# Side-chain changes in an antibody Fv designed against Thermus ribosomal protein L7

The target was 50S ribosomal protein L7 from Thermus, or possibly one domain of it. The modelled site combined helical surface with neighbouring loops.

Target sequence: MAKHVPIRMCVACRKRRPKGELLRILLMPEGFRLDPTGKLPGRGAYVCPDNPECWTEKKLRRFAGARARALSEALVTLLGGTDGQNTHLPAG

Starting Fv: VH: QVQLVQSGAEVKKPGASVKVSCKASGYTFTDSSIHWVRQAPGQGLEWMGGIHLKFNFIKYAPRLQDRVTMTRDTSTSTVYMELSSLRSEDTAVYYCANSQLGGFAYWGQGTTVTVSS VL: DVVMTQSPLSLPVTLGQPASISCKSSQSLVTSSGINRLNWFQQRPGQSPRRLIYEGSKRDSGVPDRFSGSGSGTDFTLKISRVEAEDVGVYYCMQGLGLTPTFGQGTRLEIK

In silico complex, binder last:
């Protein structure tokens, strides 16, 4: 009998991966919030946390539109930079 | 309260490797990155690389990427930095630092590595 | 690479007088949300660096209010309103934008 392993798609590269291998992005009316614990309530999307190409503004534009630059900056600073804190992304 | 405690001083010969540990306490280990910064005697600060404690992302300074390896052990909240093919110019104090708010909020006490013949 | 340039590199100061250190970056450090990713650190003789200022102007916990940061974009200043003996050390700016943080060369503050 197979164990259930939830699968999600990275919004940038569109590869399917086990949910636990992805960084959750919480969708909010005013923007995005990064959710590295995965425990915040609300609707989520997912991105690869181990591939910097998935954090580029270009790769995120289809998903995030006008907010792609802000999302890119938040991902870079959380995952590979010097920011250790989730931040609420402002609208546009 | 956040603390970063590093392993003790090392004396090495050229060509050897050194592995320095950095044990974190007083916060949720996976909420941030640990970075390594070194300082040669009388010199400024040089960033060597960083590792995200929850995800498998590691980035090294380009000048060091062929010789540096960073690993983590989440069960002990410990990060390791290994520098191989040591040269005398690698003599420095090596610091680990926890990243918060766009920079390095908490620093270890430093580990002196001396490379001499 | 983002180049961080400090001036002066050596700063002799009389006790009780103000001090000012400039840091300039080769590119803007402001995020799309208006946050300056600029930090200031103090390193006393024989000690680890200590963060004084983050986000260009915000004092870190436990930092005396005689330290202040100002500036935006590419030009930043650290000021000490009244220098005390314990302020002797080297001061570094650092940019934390993007994947590769970089430091200024350091400013050595001494009491003359």

Nothing was measured at the bench; all structures and binding outcomes were computed. Binder residues are marked HC (heavy chain) or LC (light chain), and unmarked residues belong to the target. Numbering runs sequentially along each chain, not by an antibody scheme. Each trial modified the best design so far, called the template.

## 1. HC p.Lys54Arg

HC Lys54, in CDR-H2, lay against Pro36 and hydrogen-bonded to its backbone. Next to the template, the arginine variant was predicted to bind better, and it was carried forward. Arginine gave up that bond but touched both Pro36 and Thr37, perhaps because its flat guanidinium group covered more of the loop. Elsewhere, HC Ser99 gained a hydrogen bond to the Asp83 backbone, and LC Leu99 reached Trp55.

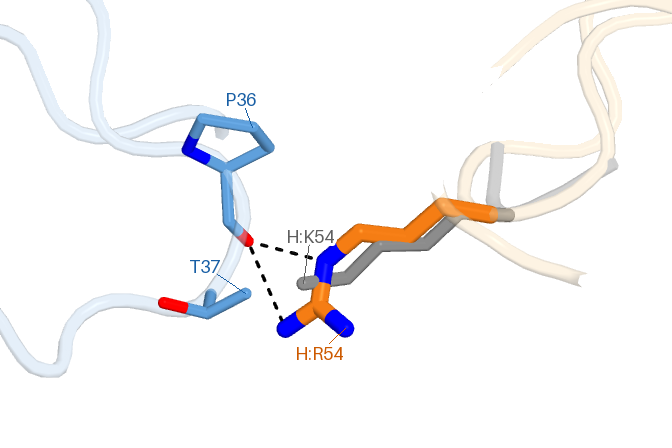
HC p.Lys54Arg beside Pro36 and Thr37, with the old side chain gray, the new one orange and target residues blue. The close-ups each come from a single predicted structure, whose polar contacts are dashed; the description keeps to bonds found in a majority of the models.

## 2. LC p.Arg37Trp

LC Arg37, in CDR-L1, touched Thr77 and formed a salt bridge with Asp83. The prediction marked p.Arg37Trp as strongly affinity-lowering. No reliable complex emerged, but a bulky, uncharged indole probably suited this polar spot poorly.

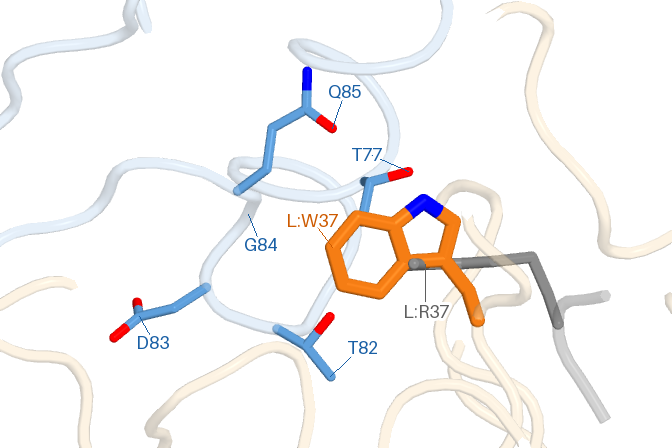
LC p.Arg37Trp near Thr77, Thr82 and Asp83.

## 3. LC p.Leu99Lys

LC Leu99, in CDR-L3, nestled against Pro52, Trp55, Val76 and Gly80. On this prediction, lysine would make binding much weaker. The variant could not be placed with confidence, plausibly because burying a charge in that nonpolar patch was costly.

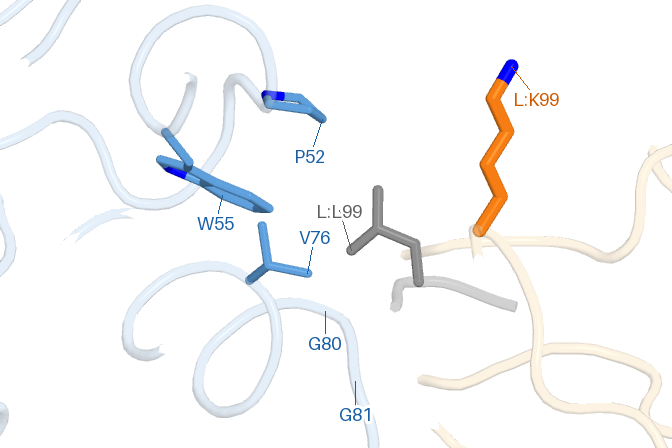
LC p.Leu99Lys laid onto the template's pose, near Pro52, Trp55 and Val76.

## 4. HC p.Phe57His

HC Phe57, in CDR-H2, contacted Asp50, Pro52, Trp55 and Gly80. As a result of the change to histidine, much of the predicted affinity was lost. The binding geometry became uncertain. A smaller, more polar ring was presumably a poor partner for proline and tryptophan.

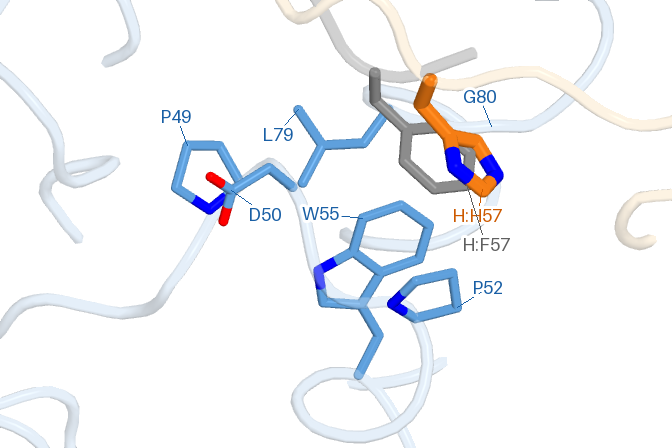
HC p.Phe57His with Asp50, Pro52, Trp55 and Gly80.

## 5. HC p.Phe55Val

Nearby, HC Phe55 rested on Leu23, Pro36, Pro49 and Leu79. As long as it carried valine here, the binder was expected to fall far short of the template. There was no dependable structure to inspect, though valine was probably too short to span this hydrophobic cluster.

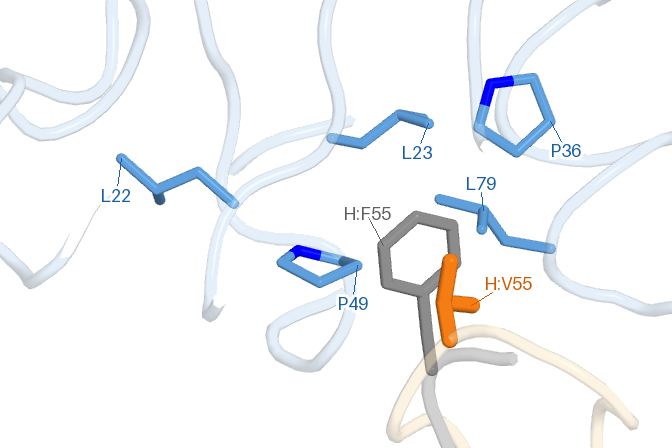
HC p.Phe55Val among Leu23, Pro36, Pro49 and Leu79.

## 6. LC p.Leu99Phe

This change put an aromatic ring where LC Leu99 met Pro52, Trp55, Val76 and Gly80. Compared with the template, the variant bound far worse in the model. Its placement was unresolved. Since phenylalanine is also hydrophobic, size and shape apparently mattered too.

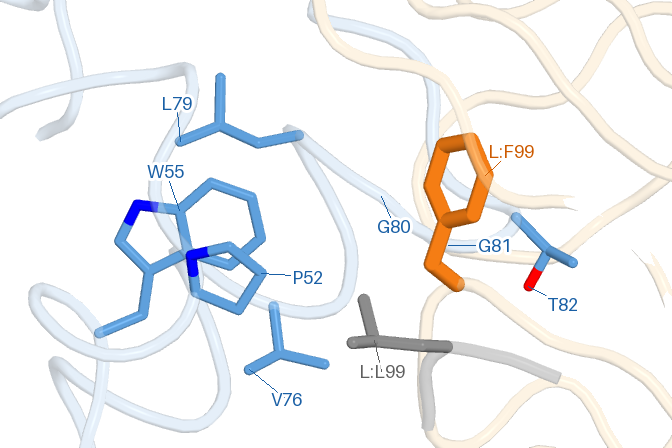
LC p.Leu99Phe overlaid on the template's pose, beside Pro52, Trp55 and Val76.

## 7. HC p.Arg54Tyr

HC Arg54 lay along Pro36 and Thr37. The tyrosine variant was classed as sharply lowering predicted affinity. It yielded no trustworthy contacts, but a rigid, neutral ring may have followed this loop less easily than flexible, charged arginine or lysine.

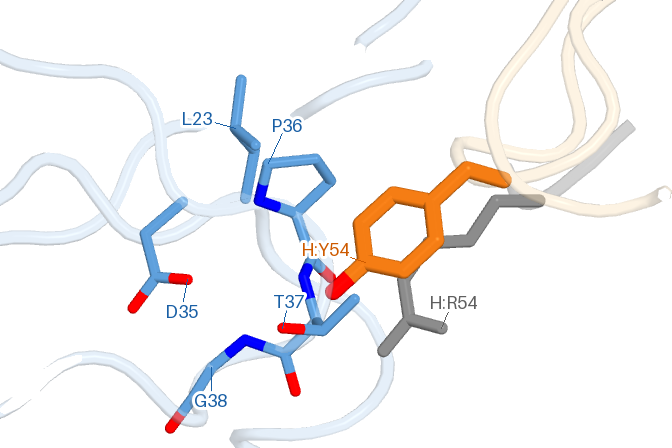
HC p.Arg54Tyr superimposed on the template's pose, near Asp35, Pro36 and Thr37.

## 8. HC p.Arg54Leu and HC p.Gln100Leu

HC Arg54 touched Pro36 and Thr37, while HC Gln100, in CDR-H3, shared a backbone-to-backbone hydrogen bond with Thr82. By this calculation, the two leucines would weaken binding greatly. The model settled on no clear arrangement. Losing the long, charged side chain at HC 54 may have hurt, but neither change was tested alone.

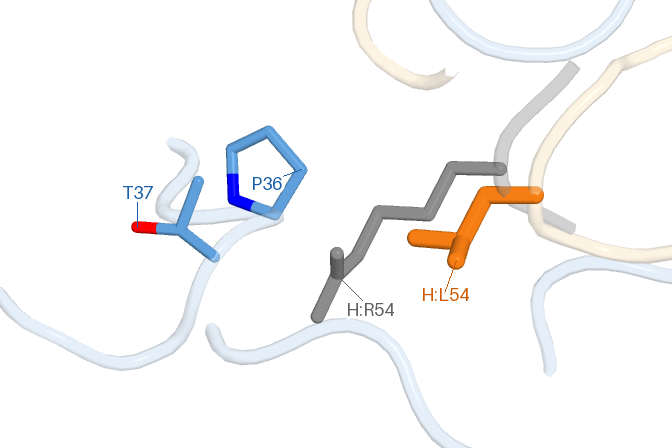
HC p.Arg54Leu laid onto the template's pose, with Pro36 and Thr37.

## 9. HC p.Ser99Trp and LC p.Leu99Thr

HC Ser99, in CDR-H3, touched Thr82 and hydrogen-bonded to the Asp83 backbone. LC Leu99 covered the patch around Trp55. With these changes, computed affinity fell steeply, and the docking became unreliable. Tryptophan could have crowded the target loop, threonine could have underfilled the patch, or both.

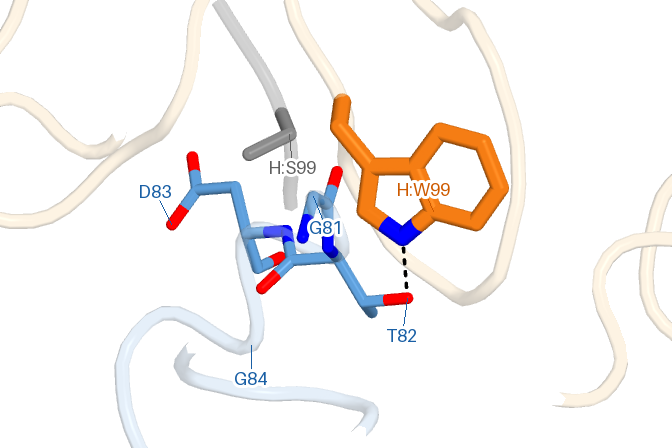
HC p.Ser99Trp alongside Gly81, Thr82 and Asp83.

## 10. LC p.Leu99Tyr

Tyrosine replaced LC Leu99 opposite Pro52, Trp55, Val76 and Gly80. With it included, the binder was expected to trail the template by a wide margin. No convincing complex formed in the model. As with phenylalanine, a large flat ring probably fitted poorly where branched leucine had sat.

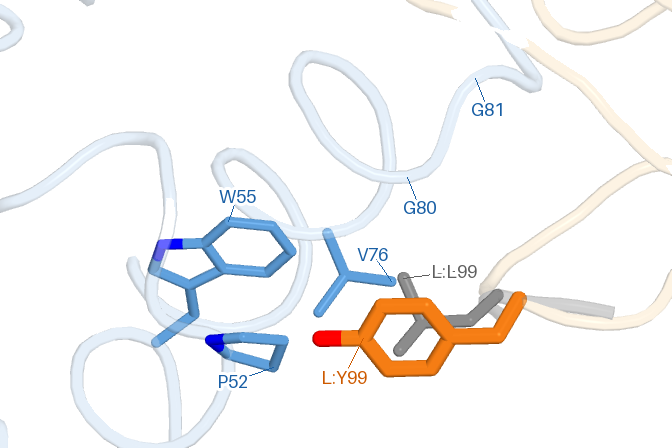
LC p.Leu99Tyr facing Pro52, Trp55 and Val76.

## 11. HC p.Phe104Tyr and LC p.Leu99Tyr

HC Phe104, in CDR-H3, leaned on Thr82, and LC Leu99 on the Trp55 patch. Next to the template, the double variant was predicted to bind far worse, and its orientation was again uncertain. The LC change had done similar damage alone, so HC p.Phe104Tyr offered no evident rescue, and its own effect remained unknown.

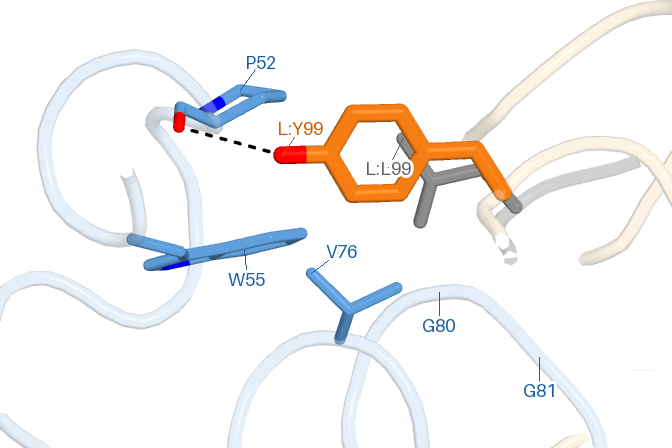
LC p.Leu99Tyr in the double variant, with Pro52, Trp55 and Val76.

## 12. LC p.Gly96Thr

LC Gly96, in CDR-L3, only grazed Thr82. The prediction marked p.Gly96Thr as affinity-enhancing, and it joined HC p.Lys54Arg in the template. The new side chain packed against Thr82, probably filling space that glycine had left empty.

Around it, HC Ser33 reached Gly81, LC Arg37 gained a hydrogen bond to Thr82, and HC Ser99 switched its bond from the backbone of Asp83 to that of Gly81. HC Gln100 and HC Gly102 each lost a backbone hydrogen bond to Thr82.

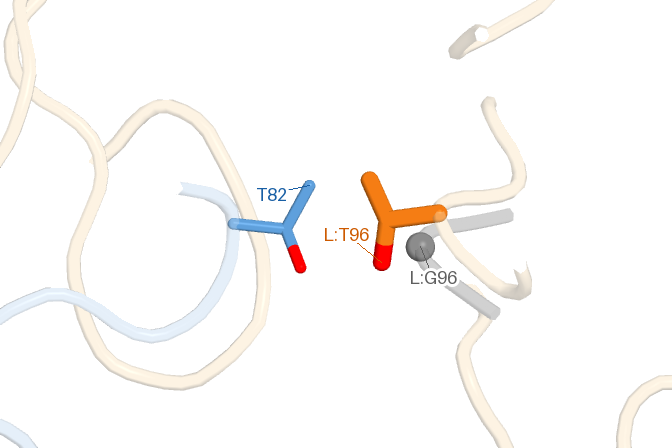
LC p.Gly96Thr next to Thr82.

## 13. LC p.Arg37Val

LC Arg37 now hydrogen-bonded to Thr82 and paired with Asp83. On this prediction, valine would make binding weaker. It made no lasting target contact, and the Fv shifted. HC Ser99 picked up Gly81, but HC Gly102 lost its backbone-to-backbone bond with Thr82, and LC Glu55 came close to the like-charged Asp83. Lost polar contacts and charge repulsion were the likely costs.

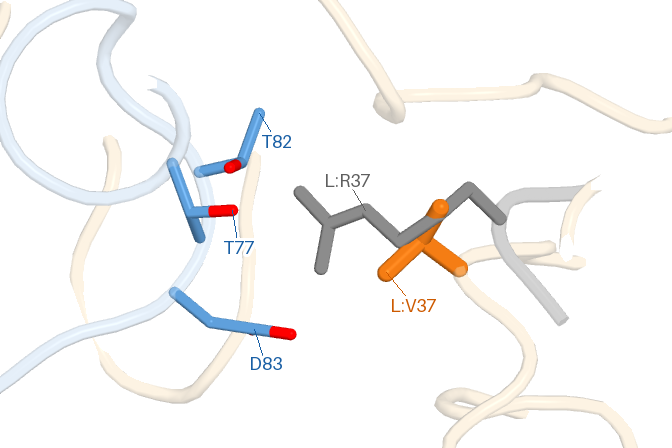
LC p.Arg37Val near Thr77, Thr82 and Asp83.

## 14. LC p.Ser32Trp and LC p.Ser61Pro

LC Ser32, in CDR-L1, hydrogen-bonded to Glu73 through both backbone and side chain. LC Ser61, in CDR-L2, had no consistent target contact. As a result of the pair, predicted affinity dropped sharply.

Tryptophan kept the backbone bond and touched Ala70 and Gly92, while HC Phe57 reached Leu79. However, the side-chain bond to Glu73 disappeared, as did the bond from LC Arg37 to Thr82. Those losses may have outweighed the added packing, although the proline, still off the interface, could have strained its own loop.

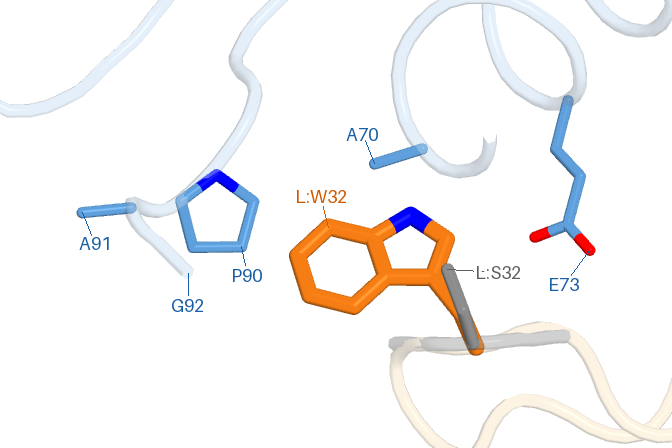
LC p.Ser32Trp with Ala70, Glu73 and Gly92.

## 15. LC p.Arg37Lys and LC p.Pro101His

LC Arg37 held Thr82 and Asp83, while LC Pro101, in CDR-L3, just brushed Thr82. As long as both changes were included, the binder was expected to outbind the template by a wide margin, and both were kept.

Lysine hydrogen-bonded to the backbone and side chain of Thr82, without the Asp83 salt bridge. Histidine only skimmed Gly80 and Thr82. The Fv shifted, adding packing from HC His35 and HC Ser99 onto Gly81 and from HC Arg54 onto Thr37. HC Ser33 left Gly81, and HC His52 and HC Ser99 lost their bonds to the Leu78 and Gly81 backbones, respectively. A better seating of the target loop may explain the gain, but neither change could be credited alone.

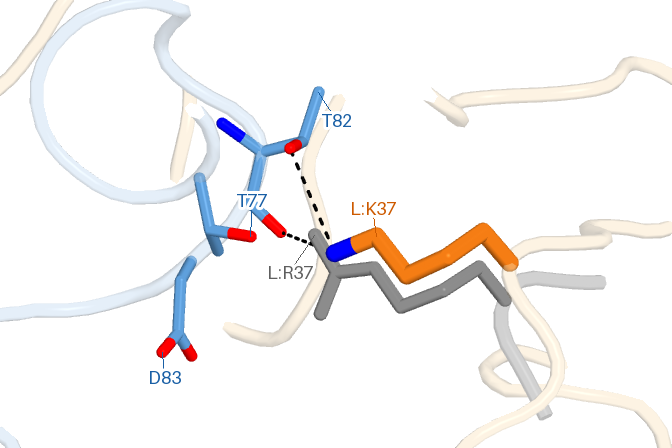
LC p.Arg37Lys beside Thr77, Thr82 and Asp83.

## What the predictions favored

The best design combined HC p.Lys54Arg with LC p.Arg37Lys, LC p.Gly96Thr and LC p.Pro101His. It was predicted to bind far better than the start, with a confidently modelled interface.

Final Fv: VH: QVQLVQSGAEVKKPGASVKVSCKASGYTFTDSSIHWVRQAPGQGLEWMGGIHLRFNFIKYAPRLQDRVTMTRDTSTSTVYMELSSLRSEDTAVYYCANSQLGGFAYWGQGTTVTVSS VL: DVVMTQSPLSLPVTLGQPASISCKSSQSLVTSSGINKLNWFQQRPGQSPRRLIYEGSKRDSGVPDRFSGSGSGTDFTLKISRVEAEDVGVYYCMQTLGLTHTFGQGTRLEIK

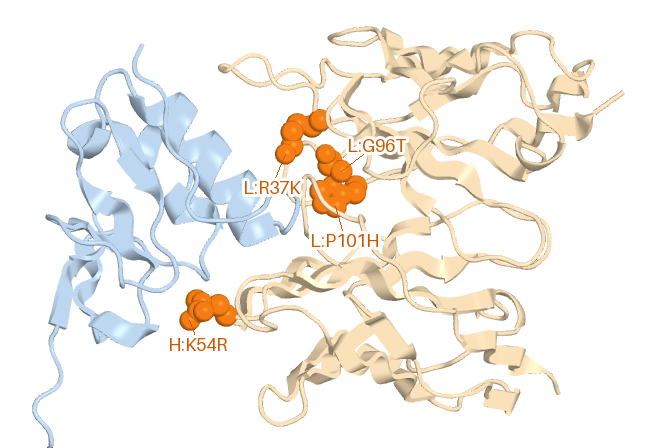
The final complex, with the target pale blue, the binder pale orange and side chains that differ from the start as orange spheres.

The predictions favored a closely fitted hydrophobic core: HC Phe55 on Leu23, Pro36, Pro49 and Leu79, with HC Phe57 and LC Leu99 sharing Pro52 and Trp55. Beside it, they preferred arginine at HC 54 and retained the small LC Ser32 bonded to Glu73. Around Gly81 and Thr82, they favored threonine at LC 96 and a flexible, positively charged hydrogen-bond donor at LC 37, best as lysine accompanied by LC His101. HC His35 and HC Ser99 held the same loop at Gly81.

The predictions argued against a smaller side chain at HC 55, a more polar ring at HC 57, tyrosine at HC 54, lysine or aromatics at LC 99, and hydrophobic replacements at LC 37.